# Designing a nanobody against the SIN-3 PAH domain

The target was a PAH domain from the paired amphipathic helix protein SIN-3 of Caenorhabditis elegans. The binding site lay mostly on its helices and took in a few loop residues, with charged and nonpolar side chains side by side.

Target sequence: GPPRVDEALAYLRVIKSTFSSDVPVYHRFLEIMKDFRAQRIETPDVIEQVAELLYDSPELVLGFNTFLPTG

Starting nanobody (VHH): EVQLVESGGGVVQPGGSLRLSCAASGFYVRLYAMHWVRQAPGKGPEWVSSIRFKGGTTLYADSVKGRFTISRDNSKNTLYLQMNSLRPEDTALYYCARTIAGARSGRYSPRSFDYSSQGTLVTVSS

Folding the sequences together gives this model.
């Protein structure tokens, strides 16, 4: 498969590790991704929610953008 | 199970104040955008106020700016609406809501709320 799958998994492991002491944040991130995959929210909403959720980790916000279809 | 239970409604004279509470269970209010919505008799729902989850940025409808204050207490998992300088046109059923959609659009439609409380009646009359 494309190397983007491995990059996505590595990114998820970083998110999980970063929030190991605040597990609800990690679970909320997974919930946002689930809502996006189910088309309950659109790309602009995903970007906004992830940026707000990961406010204190701007590097993680930037890393997330590389996996979006248009941004 | 996600639940939102509000309280604090009642009858108050014009110029008076009330504080509404919305206790949440099944999720952490600190991780979601939260909203107050009102519905006056014979009218559709009107968005009143929102609070974003991380930075706590607050937004208000023009009709309530300067009079109402949204806040939350993350330790009690509770959302609040402080209503001051109440007017007869503030009479409505007030309910709190959680959104799936973010605050990016600046507008919150009923389709964007995944959970809402049942509502508490506020009546402003002399």

All structures and binding effects described here were computed, and none was measured. Numbering is sequential along each chain and follows no antibody scheme. Each trial began from the running best and was compared with it, and only improvements were carried forward.

1. R52S shortened a binder arginine that formed salt bridges with E48 and E52 on a target helix. The variant was predicted to bind better and became the running best. S52 hydrogen-bonded to target E52, while binder R104 lost its contact with target P44. A small polar group may have fitted here more comfortably than a long charged one.

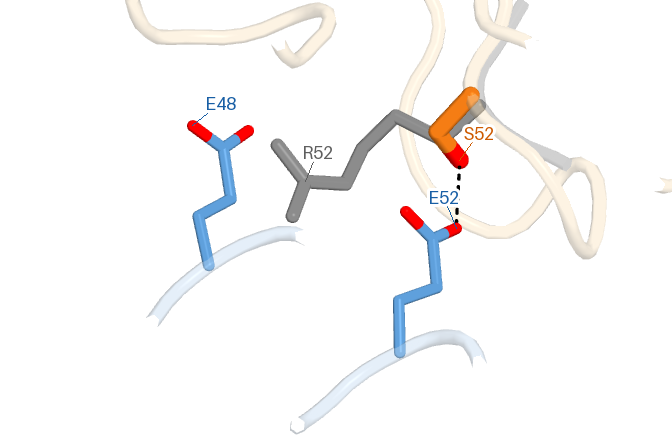
R52S beside target E48 and E52, with the old side chain gray, the new one orange and target residues blue. Throughout, dashed lines are the polar contacts of just the one model drawn; a bond that most other predictions lack is treated as absent in the text.

2. Y32W replaced a tyrosine in the binder's first loop that lay against target R28 and E31 and hydrogen-bonded to E31. The predicted effect was negative. Tryptophan kept R28 but lost E31, and new contacts elsewhere did not compensate. The reach of the tyrosine hydroxyl probably mattered.

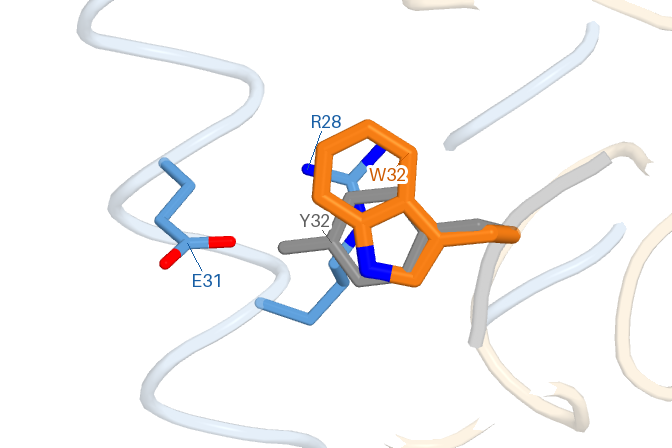
Y32W with target R28 and E31.

3. I100Q changed a residue in the binder's third loop that rested on target R40 and I41 and made a backbone hydrogen bond to Q49. Predicted binding was about the same, so isoleucine stayed. Glutamine kept only the backbone bond, suggesting that the side-chain packing was dispensable.

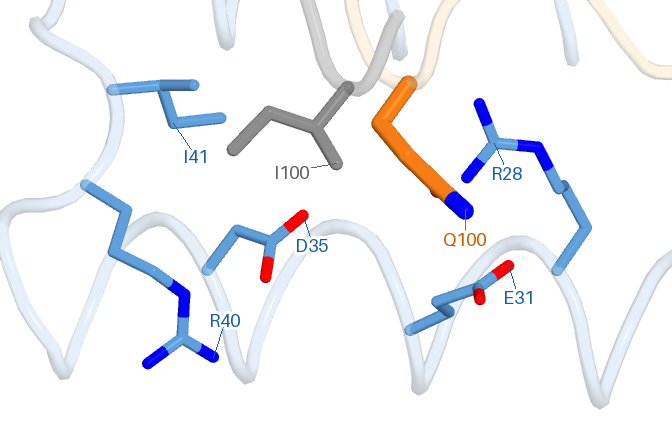
I100Q among target residues including D35, R40 and I41.

4. Y32T and I100M together altered the binder's contacts with target R28 and E31 and with R40, I41 and Q49, respectively. This design was expected to be a weaker binder. Its pose shifted: T32 held R28 but not E31, M100 only grazed E48, and binder R30 lost its salt bridge to target D22. Losing E31 may again have hurt, though neither replacement was tested alone.

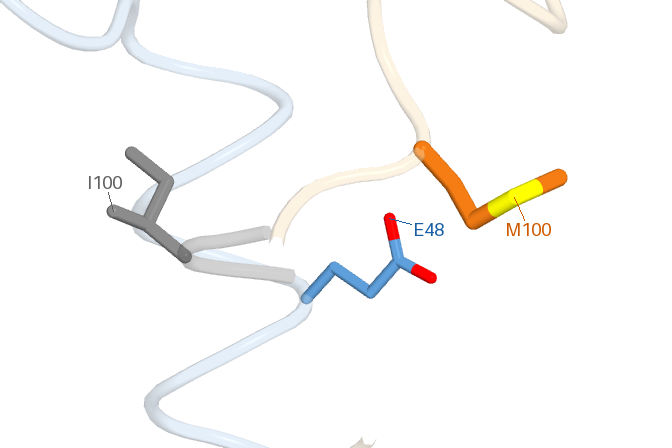
I100M near target E48, with the previous binder superimposed on the new pose.

5. L31F enlarged a binder leucine that touched target P24 and R28 and bonded to R28 through its backbone, while S105K replaced a serine hydrogen-bonded to target D45 and E48. The pair was predicted to impair binding severely. No reliable pose emerged, so contacts could not show which replacement was responsible.

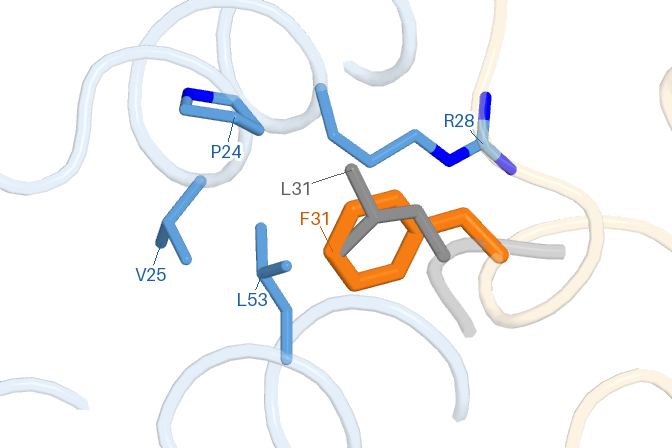
L31F with target P24, V25, R28 and L53.

6. L31Y changed only that leucine, the one against target P24 and R28. The variant was predicted to bind far worse. Again the nanobody could not be placed with confidence. An aromatic ring may be too bulky for this spot, which would also fit the phenylalanine result.

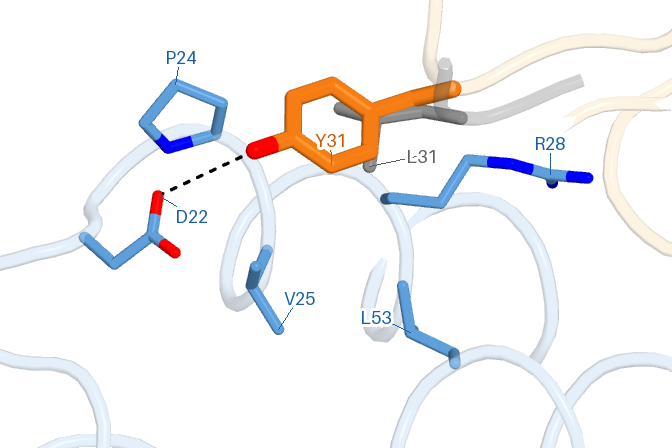
L31Y with target D22, P24, V25, R28 and L53.

7. F53L and K54R changed neighbors in the binder's second loop. F53 had touched target Q49, E52 and L53, while K54 had contacted E52 and Y55 and formed a salt bridge with D56. The predicted effect was positive, and both joined the running best. The leucine sat against target Q49 and L53, and the arginine reached target V25 and L53, hydrogen-bonding to the latter's backbone. Binder T57 also gained a bond to target E52. The loop may have settled more snugly, but the credit could not be divided.

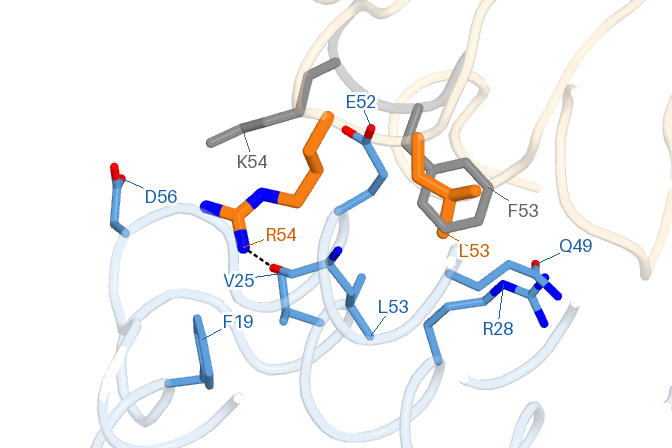
F53L and K54R among target residues including V25, Q49, E52, L53 and D56.

8. R104S removed a binder arginine that leaned on target E48 and bonded to it through the backbone. Predicted binding hardly moved, and R104 stayed. Serine kept the backbone bond and added its own to E48, perhaps offsetting hydrogen bonds lost by binder T57 and S105.

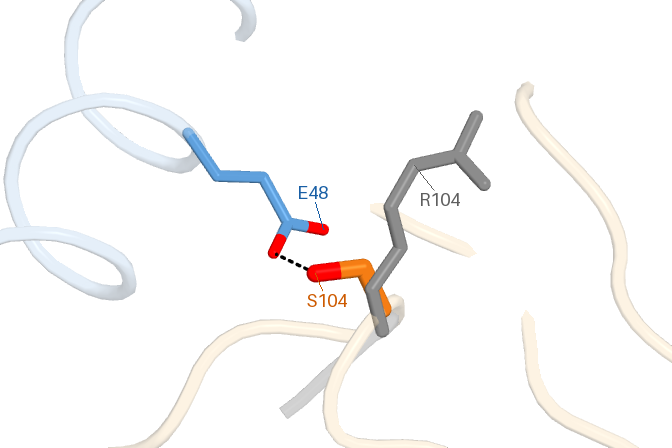
R104S beside target E48.

9. R30L and L31D replaced the binder's salt-bridge partner for target D22 and the leucine against target P24, V25 and R28. The result was expected to be a much weaker binder. It had no dependable pose to inspect. Plausibly, removing a positive charge and adding a negative one near D22, on a partly nonpolar patch, was unfavorable.

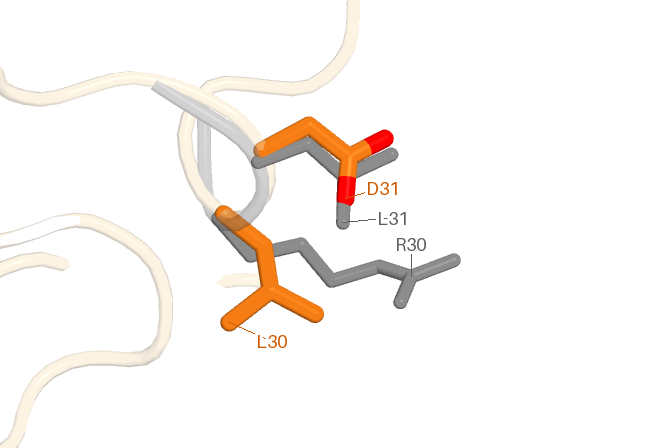
R30L and L31D, with the previous binder superimposed on the new pose.

10. R54G removed the binder side chain that touched target V25 and L53 and bonded to the L53 backbone. The predicted effect was roughly neutral, so arginine remained. Glycine only brushed target E52, but binder L53 and G56 gained contacts with that glutamate, which may have compensated.

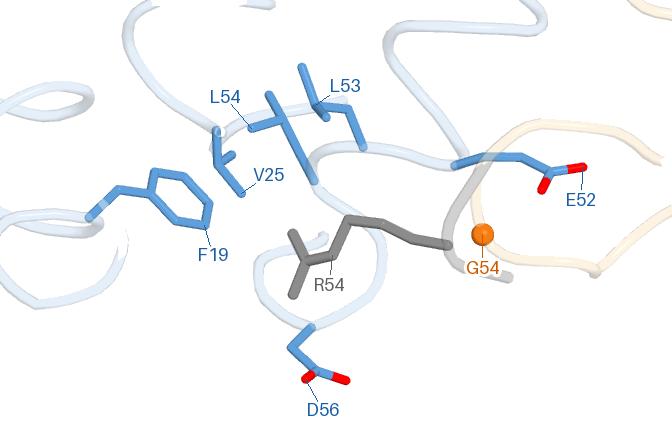
R54G with target residues including V25, E52 and L53.

11. Y28V shortened the binder tyrosine lying on target P24, and L53F restored phenylalanine where leucine touched target Q49 and L53. Together they were predicted to impair binding. V28 made no lasting contact, and although F53 additionally reached target R28 and E52, binder T57 lost its bond to E52. Either the lost proline contact or the bulkier ring could have been the cause.

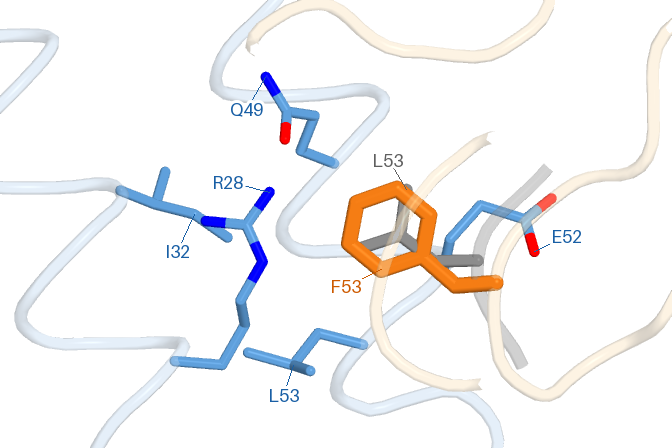
Binder L53F with target R28, I32, Q49, E52 and L53.

12. L53Y changed the same binder leucine, next to target Q49 and L53, while A103K replaced an alanine whose backbone bonded to target E48. The predicted effect was strongly negative. The pose was too uncertain to reveal why. Crowding by a ring at position 53 would fit the earlier trials, but the lysine could equally have been responsible.

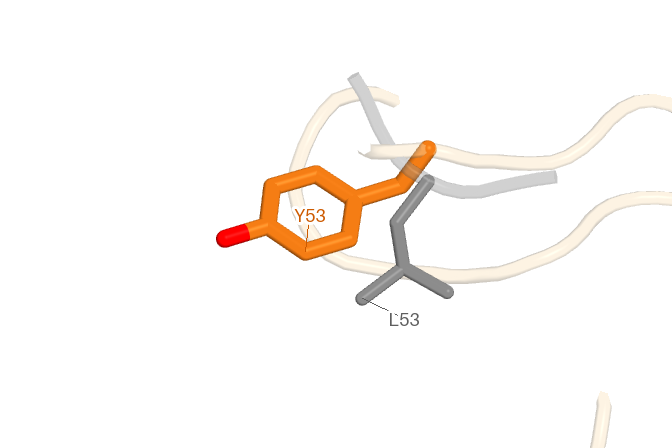
L53Y, with the previous binder superimposed on the new pose.

13. I100Y replaced the binder isoleucine on target R40 and I41, and G102S added a side chain where glycine had skimmed target D45, E48 and Q49. This design was expected to be a stronger binder and became the running best. Y100 kept the isoleucine's contacts. S102 nestled against all three of its neighbors, hydrogen-bonding to E48 and, through its backbone, to D45, while binder A103 lost its bond to E48. The closer fit at 102 may have helped, although the two replacements were not separated.

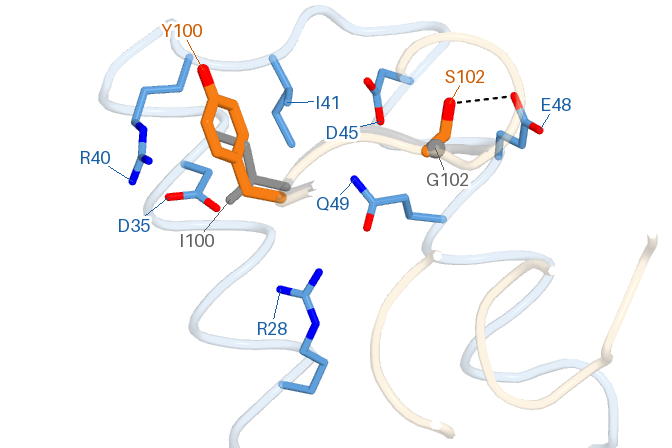
I100Y and G102S with target residues including R40, I41, D45, E48 and Q49.

14. S52K replaced the binder serine bonded to target E52, and R54F replaced an arginine that by now contacted target V25, L53, Y55 and D56. The variant was predicted to bind much worse. K52 formed a salt bridge with target E48, while F54 touched target L53 and Y55 but lost the arginine's polar bonds. Since even glycine had been tolerated at 54, added bulk seemed a likelier cause than lost bonds, whether from the ring or from another long cation at 52.

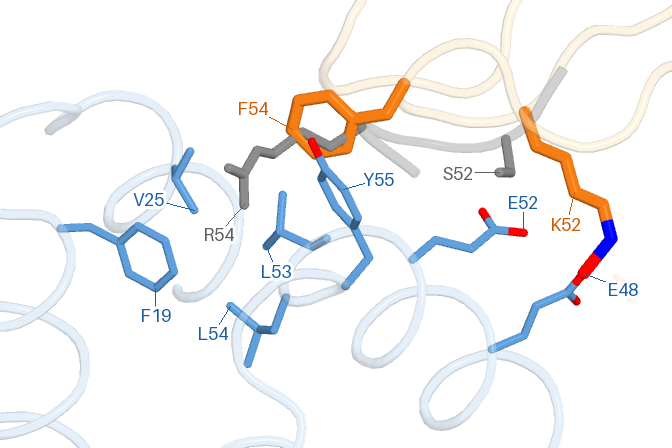
S52K and R54F with target residues including E48, E52, L53 and Y55.

15. Y100R exchanged the binder tyrosine resting on target R40 and I41. Binding was predicted to stay about level, and tyrosine was retained. Arginine kept the backbone bond to target Q49 and formed salt bridges with E31 and D35. Lost packing and its closeness to the target's positive R40 may have canceled those gains.

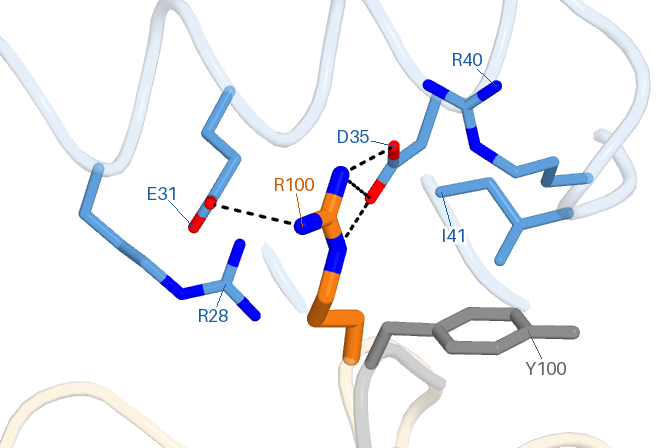
Y100R with target R28, E31, D35, R40 and I41.

16. R104S was tried again, now that the binder arginine both touched target E48 and formed a salt bridge with it. No real change in binding was predicted, so R104 stayed. Serine bonded to E48 through its backbone and side chain, apparently an adequate substitute.

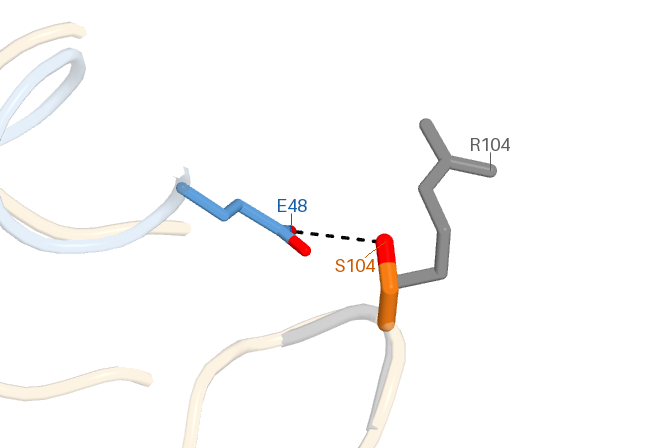
R104S next to target E48.

17. R54K and S102G restored two starting residues, where binder R54 contacted target V25, L53, Y55 and D56, and S102 contacted D45, E48 and Q49. The predicted effect was negligible, leaving the running best unchanged. K54 kept only the bond to the target L53 backbone, and G102 only its backbone bond to D45. Backbone bonds gained by binder L53 and A103 may have made up the difference, a caution against crediting S102 alone for the earlier gain.

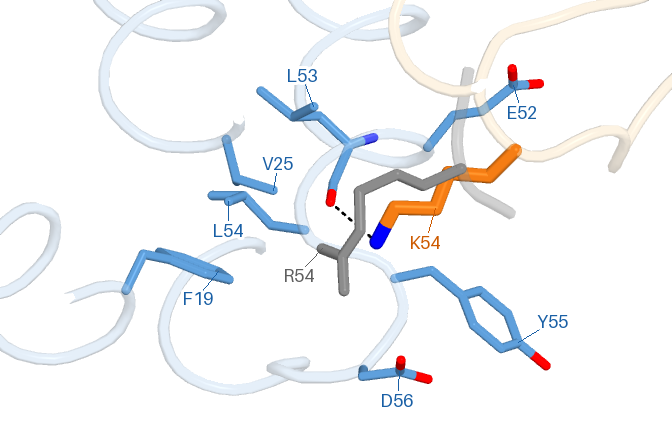
R54K with target residues including V25, L53, Y55 and D56.

18. A101R lengthened a binder alanine in faint contact with target I41, D45 and Q49, while R104I replaced the arginine paired with target E48. The design was predicted to bind about as well and was not carried forward. R101 formed a salt bridge with target D45 and bonded to the R40 backbone, while I104 still touched E48. One salt bridge may simply have been traded for another.

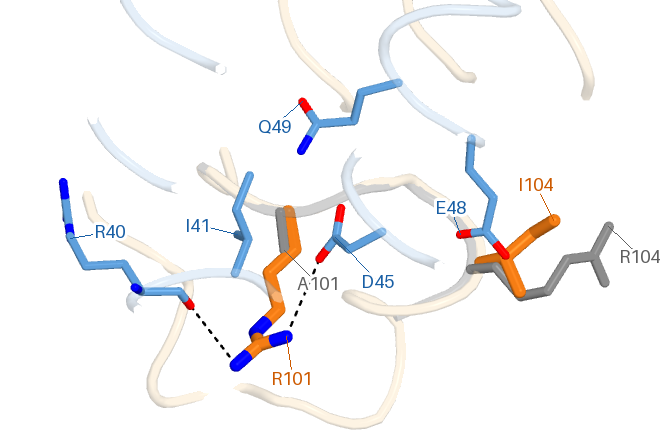
A101R and R104I with target R40, I41, D45, E48 and Q49.

The best design overall came from trial 13 and carried R52S, F53L, K54R, I100Y and G102S. It was predicted to bind far better than the starting nanobody, with a confidently modeled interface.

Final sequence: EVQLVESGGGVVQPGGSLRLSCAASGFYVRLYAMHWVRQAPGKGPEWVSSISLRGGTTLYADSVKGRFTISRDNSKNTLYLQMNSLRPEDTALYYCARTYASARSGRYSPRSFDYSSQGTLVTVSS

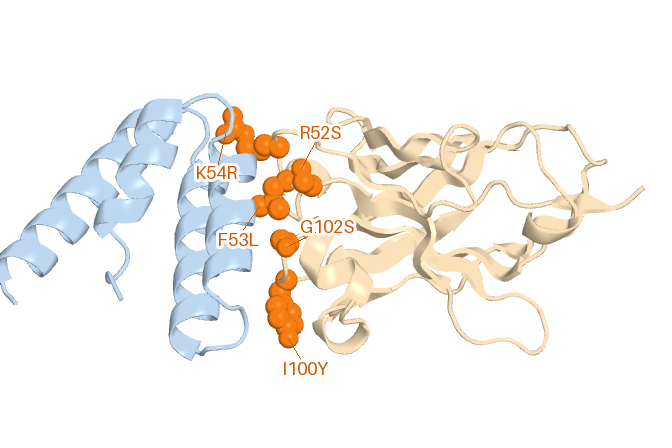
The final complex, with the target pale blue, the binder pale orange and side chains that differ from the start as orange spheres.

For this target, the predictions favored leucine at binder position 31, against target P24, V25 and R28, and tyrosine at 32, reaching target E31. Binder Y28 on target P24 and R30 paired with target D22 also seemed worth keeping, though neither was changed alone. Along the target helix bearing E48, Q49, E52 and L53, the favored binder had a small polar serine at 52 and, on the evidence of paired replacements, leucine at 53.

Binder positions 54, 100 and 104 were more forgiving, and the backbone bond from 100 to target Q49 survived in every tolerated variant there. Y100 and S102 were favored as a pair. The predictions argued against aromatic rings at 31 and tryptophan at 32, and less certainly against rings at 53. They also disfavored long positive side chains at 52: even on this acidic stretch, extra salt bridges did not guarantee better predicted binding.